A tryptophan, set in a loop near helical and strand residues, is the most distinctive feature of the surface considered here on the target, large ribosomal subunit protein eL18.

The target sequence is: MAKKIRKTNPVLVQLVRYLKIKSHENNAPIWKDIAERLERPLKNWANVNISRIERYANENEVVIVPGKVLSCGDLSKKITIAAWSFSKKAREKIEKAGGRCISIEQLVEENPEGKNVRIIG

The starting binder is a nanobody of 117 residues: EVQLVESGGGLVQPGGSLTLSCAASGFTLETFTLAWYRQAPGKKRELVAFIGFEGTANYMDSVKGRFTISRDNAKNSVYLQMNSLRAEDTAVYYCAALNPNTLELSWGQGTLVTVSS

This is the structural model for those sequences.
Amino acid sequence: MAKKIRKTNPVLVQLVRYLKIKSHENNAPIWKDIAERLERPLKNWANVNISRIERYANENEVVIVPGKVLSCGDLSKKITIAAWSFSKKAREKIEKAGGRCISIEQLVEENPEGKNVRIIG
Amino acid sequence: EVQLVESGGGLVQPGGSLTLSCAASGFTLETFTLAWYRQAPGKKRELVAFIGFEGTANYMDSVKGRFTISRDNAKNSVYLQMNSLRAEDTAVYYCAALNPNTLELSWGQGTLVTVSS
Repeated sequence: MAKKIRKTNPVLVQLVRYLKIKSHENNAPIWKDIAERLERPLKNWANVNISRIERYANENEVVIVPGKVLSCGDLSKKITIAAWSFSKKAREKIEKAGGRCISIEQLVEENPEGKNVRIIG
Repeated sequence: EVQLVESGGGLVQPGGSLTLSCAASGFTLETFTLAWYRQAPGKKRELVAFIGFEGTANYMDSVKGRFTISRDNAKNSVYLQMNSLRAEDTAVYYCAALNPNTLELSWGQGTLVTVSS
């Protein structure tokens, strides 16, 4: 039974609350799923290299990573990726391929119903 | 060696405006979530606003529409524009940077804002 870090990090607590509210408001279970993953201890969060994104995502897809996007590998596909954080090199590689690096909150604002979003991690 | 330094606090009348600034040294803010907190006398420090790495801002309800958070990665700085100030906005304001890898907050020393006639 891992202790959640929500009280020691108000930014994370607010993101988790926002996701749960939006999941209910939009009948979009994906946002609750992401919220629950982010409530887990940091060691259990996704750490996803761009090589894994290139392998599993399709051109022009929208991907959400409930954790950190790391820079190993190459990305040739134009993909919009939402995550908690990106390494600087990962952002550069994604943007060089024509994609976007956005926050999880921004993805919910753009796509409240969570349709056609692939979870990697 | 890693520091956040706030400036711009002071005494202001109700309805007035102030701009708070926070500059980082010893590290680059580019990938961090940046925030302003405040602590009024006798109260716990509370989050006022934060801005993500891509520039999306979020505000507590009591300051929404009156305060604007912004960041300038080239100047390694974050700002809080405070308009229509009220007595209840009186507090020490703290700049904070959230390390996305460790979830630890780095804090500035604070700058006092007093809203009084």

All structures, and all judgements of whether a mutation strengthens, weakens or preserves binding, are computed rather than measured. Numbering runs sequentially along each chain, without an antibody scheme, and every mutation belongs to the binder. The starting design has no reliable placement on the target.

In the first trial, the predicted affinity of the variant carrying E54T in CDR2 and L98V, T102Y and L103Y in CDR3 comes out behind that of the start. The mutations remove a charge, shorten a leucine and add two aromatic rings, but neither design is placed securely enough for contacts to explain the loss.

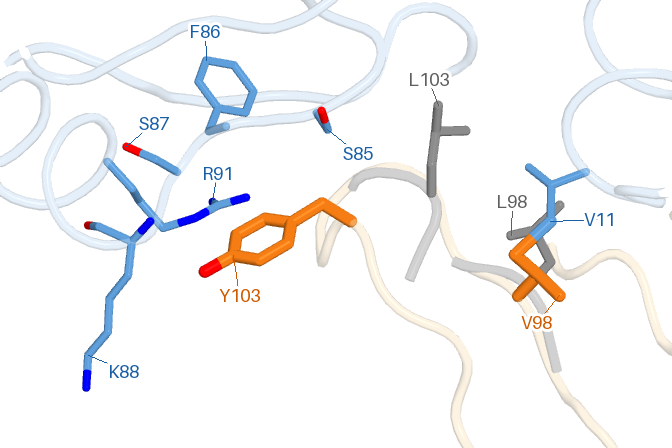
Binder mutations L103Y and L98V are shown with target V11, F86 and R91, the old binder laid onto the new pose, with old side chains gray, new ones orange and target residues blue. Each close-up shows one of several predicted models, with close polar atoms joined by dashes; the description keeps to bonds found in a majority of the models.

Introducing E30D, N58Y, P100E and N101D into the starting design lowers its predicted affinity. The mutations span all three CDRs and make CDR3 more acidic while removing a rigid proline. No dependable pose shows which matters.

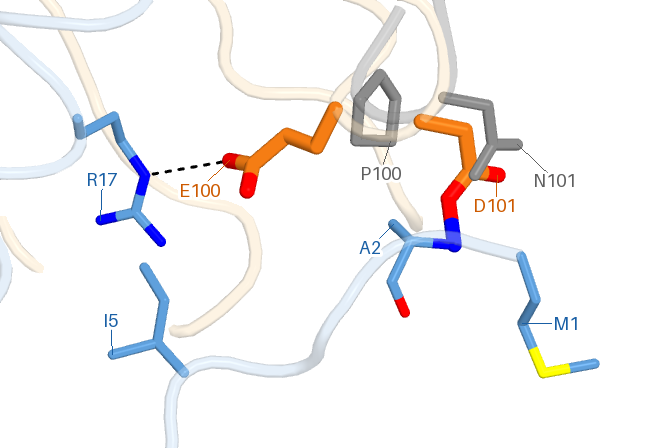
N101D and P100E are shown with target M1, I5 and R17, the old binder laid onto the new pose.

Compared with the start, the combination of T33Q, F50Y, F53L and L103F is predicted to bind worse. It lengthens a polar side chain in CDR1 and redistributes aromatic bulk across CDR2 and CDR3, leaving the binding mode unresolved.

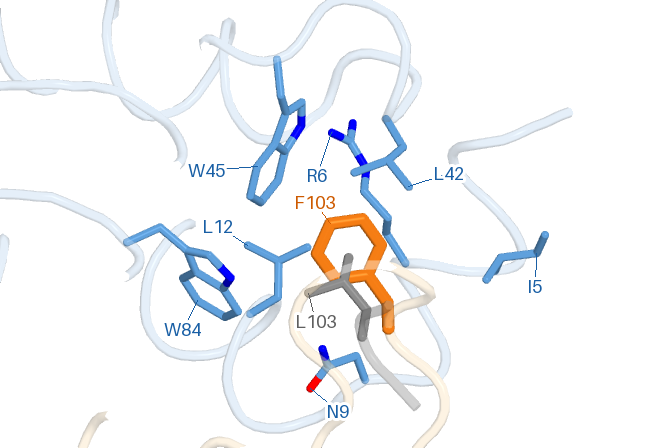
L103F is shown with target N9, L12 and W84.

With F50I in CDR2 and N101S in CDR3, predicted binding goes down from the starting level. A ring becomes a branched aliphatic group and an amide becomes a hydroxyl, with no trustworthy contacts to interpret.

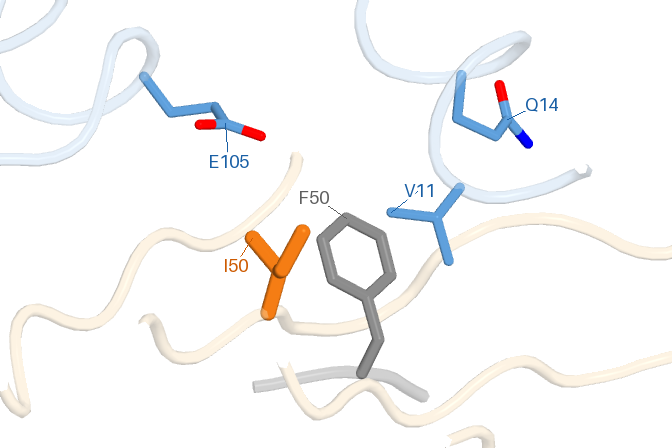
F50I is shown with target V11, Q14 and E105.

The computed affinity of the E54Y, P100L, N101G and L103F variant falls behind that of the start. Losing proline and gaining glycine could loosen CDR3, although the uncertain pose leaves this a conjecture.

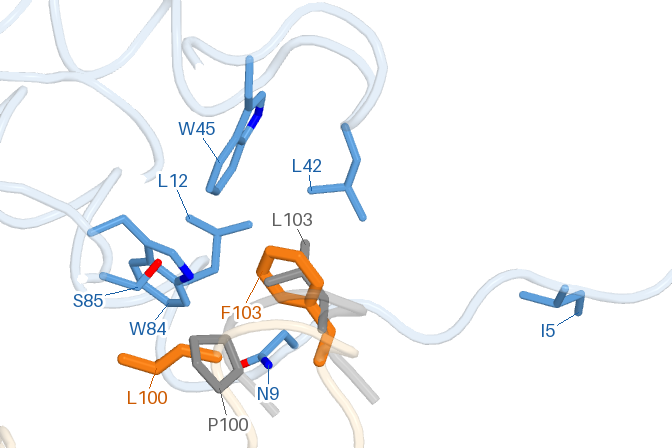
L103F and P100L are shown with target L12, W84 and S85.

Introducing F50I with N101M lowers predicted affinity relative to the start. Position 101 receives a flexible, nonpolar side chain, and the placement stays doubtful. Both pairs containing F50I have lost, but neither isolates it.

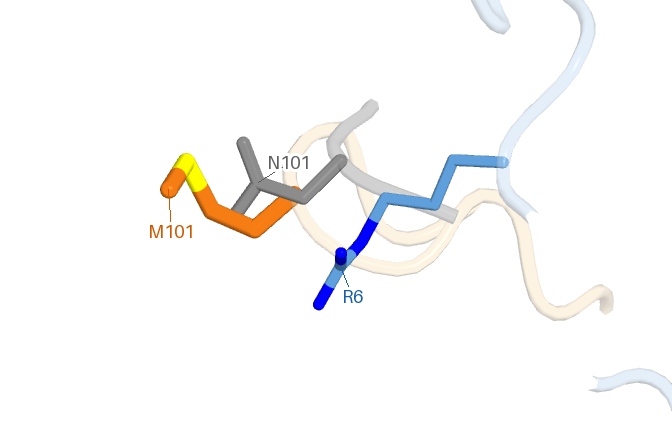
N101M is shown with target R6, the old binder laid onto the new pose.

Against the same reference, E54D alone is predicted to be worse. It keeps the negative charge in CDR2 on a side chain one methylene shorter, and no reliable interface accounts for the result.

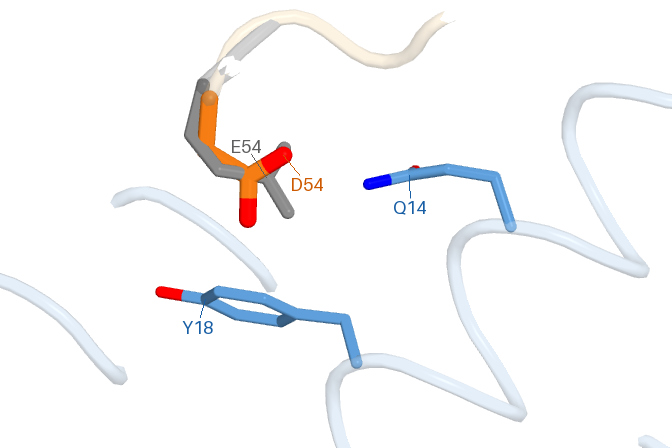
E54D is shown with target Q14 and Y18, the old binder laid onto the new pose.

With N58M and L103S, modelled binding drops below the starting level. CDR2 gains a nonpolar side chain as CDR3 loses one, and their partners on the target remain undetermined.

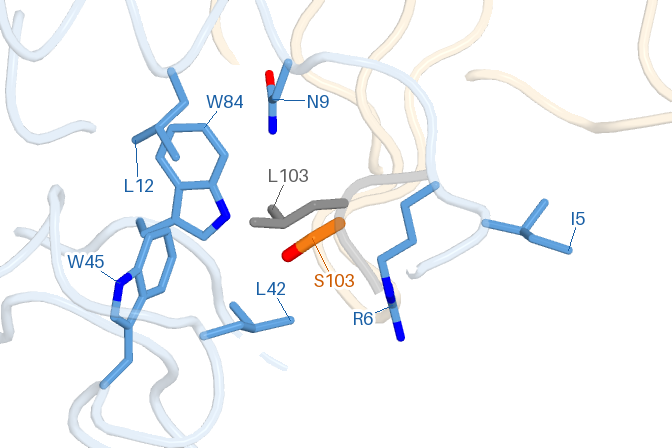
L103S is shown with target N9, L12 and W84.

The predicted affinity of the T33D variant, set against the start, comes out behind. A carboxylate replaces a small hydroxyl-bearing side chain in CDR1, again without a settled pose. The start remains the best design so far.

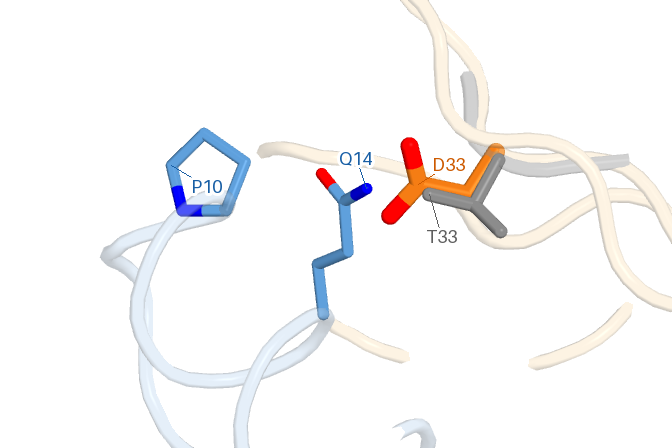
T33D is shown with target P10 and Q14, the old binder laid onto the new pose.

Introducing E54V into the starting design greatly raises its predicted affinity. The binder now takes a defined position, with its V54 resting against target F86, R91, C101 and I102. A compact nonpolar group plausibly suits this largely hydrophobic patch, to which arginine can contribute its aliphatic stem, although that need not make valine the only workable residue. E54V is carried forward.

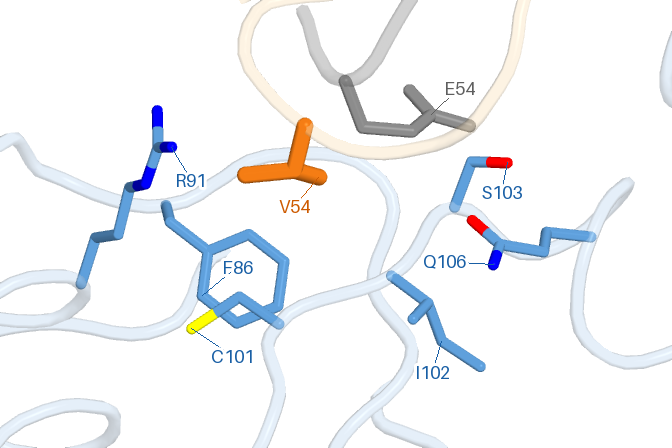
E54V is shown with target F86, R91, C101 and I102.

Compared with the E54V design, the CDR2 pair G52T and V54D is predicted to bind better. Binder G52 had no persistent partner, whereas T52 lies against target S103. Binder D54 keeps only I102 of valine's partners, and hydrogen bonds to the backbone and side chain of target S103. Elsewhere, binder L47, F50 and F53 gain contacts with target P10, Q14 and F86 respectively, while target K88 loses its salt bridge to binder E30 and its contact with binder F53.

Since aspartate at 54 was unfavorable on its own, it probably depends on T52, which may position the loop for these hydrogen bonds. Both mutations are kept.

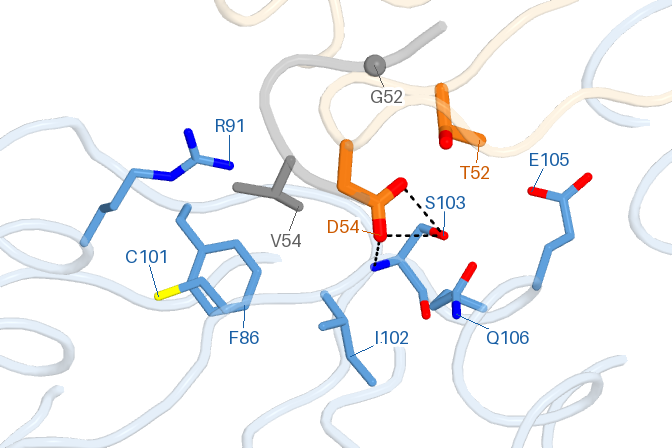
V54D and G52T are shown with target I102, S103 and E105.

With P100R and N101E in CDR3, predicted binding rises above that of the best design so far. Binder R100 retains proline's packing and backbone hydrogen bond with target W84, gives up target S85, and forms a salt bridge with target E105. Binder N101 touched and hydrogen bonded to target K68; E101 makes a backbone hydrogen bond with that lysine and rests against target S87.

CDR2 also adjusts: T52 reaches target E105, D54 reaches target Q106, F53 trades target F86 for C101, and T56 loses a hydrogen bond to target S103. The new charge pair is a likely contributor, but it is not tested separately. Both mutations are retained.

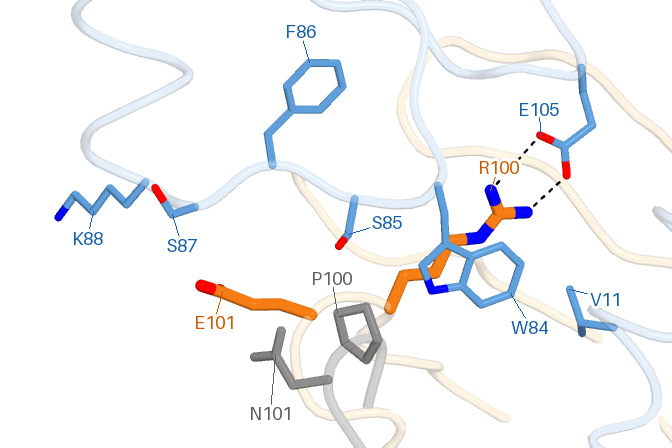
P100R and N101E are shown with target W84, S87 and E105.

The predicted affinity of the T31Y, G55S, N58L and L103M variant comes out ahead of the best design so far. In CDR1, Y31 lies against target R91, which threonine only grazed. In CDR2, position 55 still has no lasting contact, while L58 exchanges asparagine's hydrogen bond and packing with target Q14 for packing against target Y18 and E105. In CDR3, M103 stays on target W84 and meets N9 in place of I5. Fuller packing may explain the gain, though no single mutation can claim it, and all four go forward.

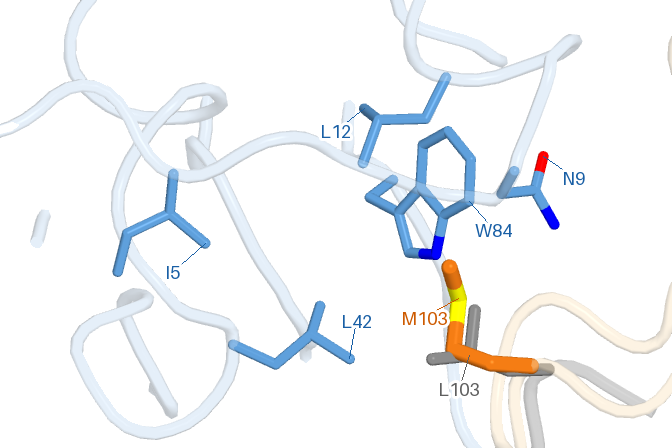
L103M is shown with target I5, N9 and W84.

Introducing F53H and T56V into CDR2 keeps predicted affinity about level with the best design so far. Binder F53 touches target R91, C101, I102 and S103; histidine keeps the latter two contacts and hydrogen bonds to the C101 backbone. Binder V56 preserves threonine's packing against target E105 and Q106 but lacks the hydroxyl that bonded to Q106, and binder F50 loses target E105. These changes may offset one another or each count for little. Neither mutation is adopted.

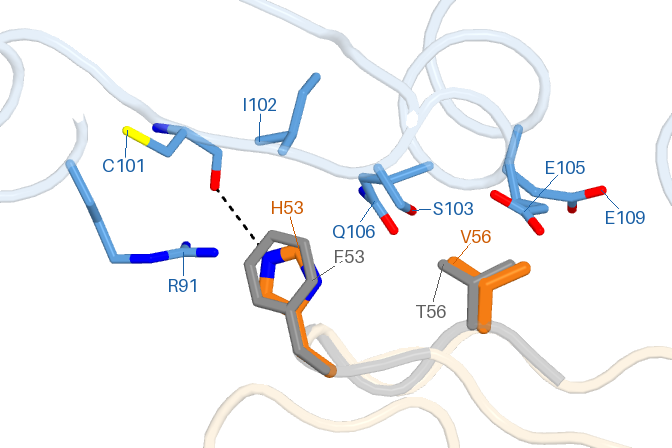
F53H and T56V are shown with target C101, S103 and Q106.

Against that same design, T56V with E101D is predicted to be roughly equivalent. Binder V56 again keeps its packing without the hydrogen bond, and binder F50 again loses target E105. In CDR3, the shorter D101 maintains the backbone bond with target K68 and hydrogen bonds to target S85, giving up the contact that E101 by now makes with target F86. Both conservative changes appear tolerated, but neither is carried forward.

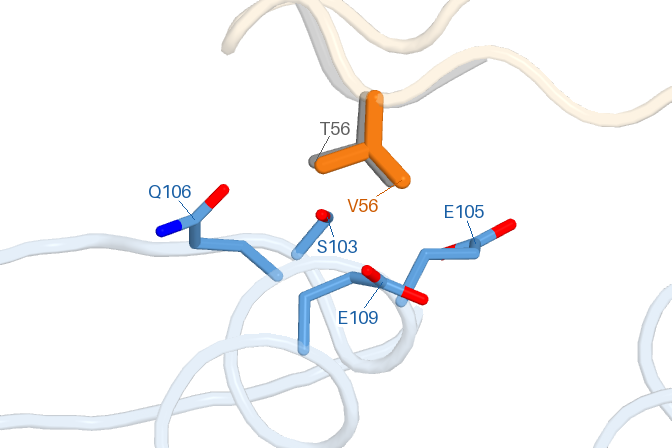
T56V is shown with target S103, E105 and Q106.

With F50N and L58Y in CDR2 and L98R and M103Y in CDR3, predicted binding falls far below that of the best design so far. Beforehand, binder F50 rests against target V11, Q14 and E105, and binder L58 against target Y18 and E105. Binder L98 and M103 both meet target N9 and W84, with L98 also reaching V11. The variant can no longer be placed reliably. Polar, charged or bulkier groups probably disrupt this nonpolar packing, but the loss cannot be assigned to one mutation, and all are discarded.

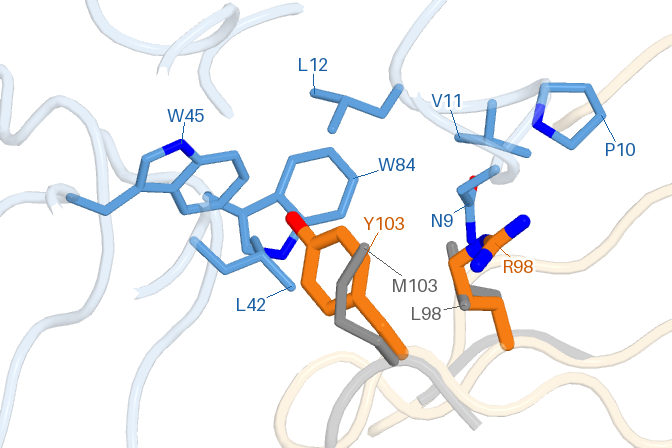
M103Y and L98R are shown with target N9, V11 and W84, the variant laid onto the earlier design's pose.

The best design overall carries T31Y, G52T, E54D, G55S, N58L, P100R, N101E and L103M. It has a confidently modelled interface and is predicted to bind far better than the start.

Its sequence is: EVQLVESGGGLVQPGGSLTLSCAASGFTLEYFTLAWYRQAPGKKRELVAFITFDSTALYMDSVKGRFTISRDNAKNSVYLQMNSLRAEDTAVYYCAALNRETMELSWGQGTLVTVSS

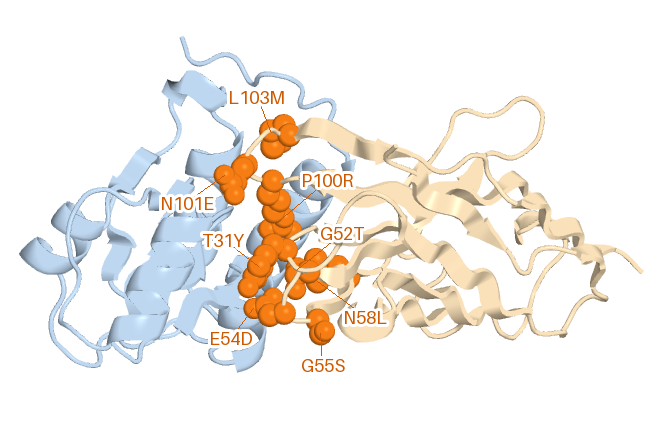
The whole final complex is shown with the target pale blue, the binder pale orange and side chains that differ from the start as orange spheres.

Against this target, the predictions favor nonpolar packing combined with well-placed polar bonds. Binder L98 and M103 cover target N9 and W84, while binder Y37, L47, F50, L58 and M60 line the helical surface of target P10, V11, Q14 and Y18. Aromatic residues at binder 31 and 53 meet target R91. The favored polar arrangement pairs binder T52 with D54 at target S103, alongside salt bridges from binder R100 to target E105 and from framework D61 to target R17.

Binder positions 53, 56 and 101 appear to accept similarly shaped side chains. The predictions disfavor aspartate at 54 without threonine at 52, and they strongly disfavor replacing the nonpolar residues at 50, 58, 98 and 103 together with more polar or charged ones.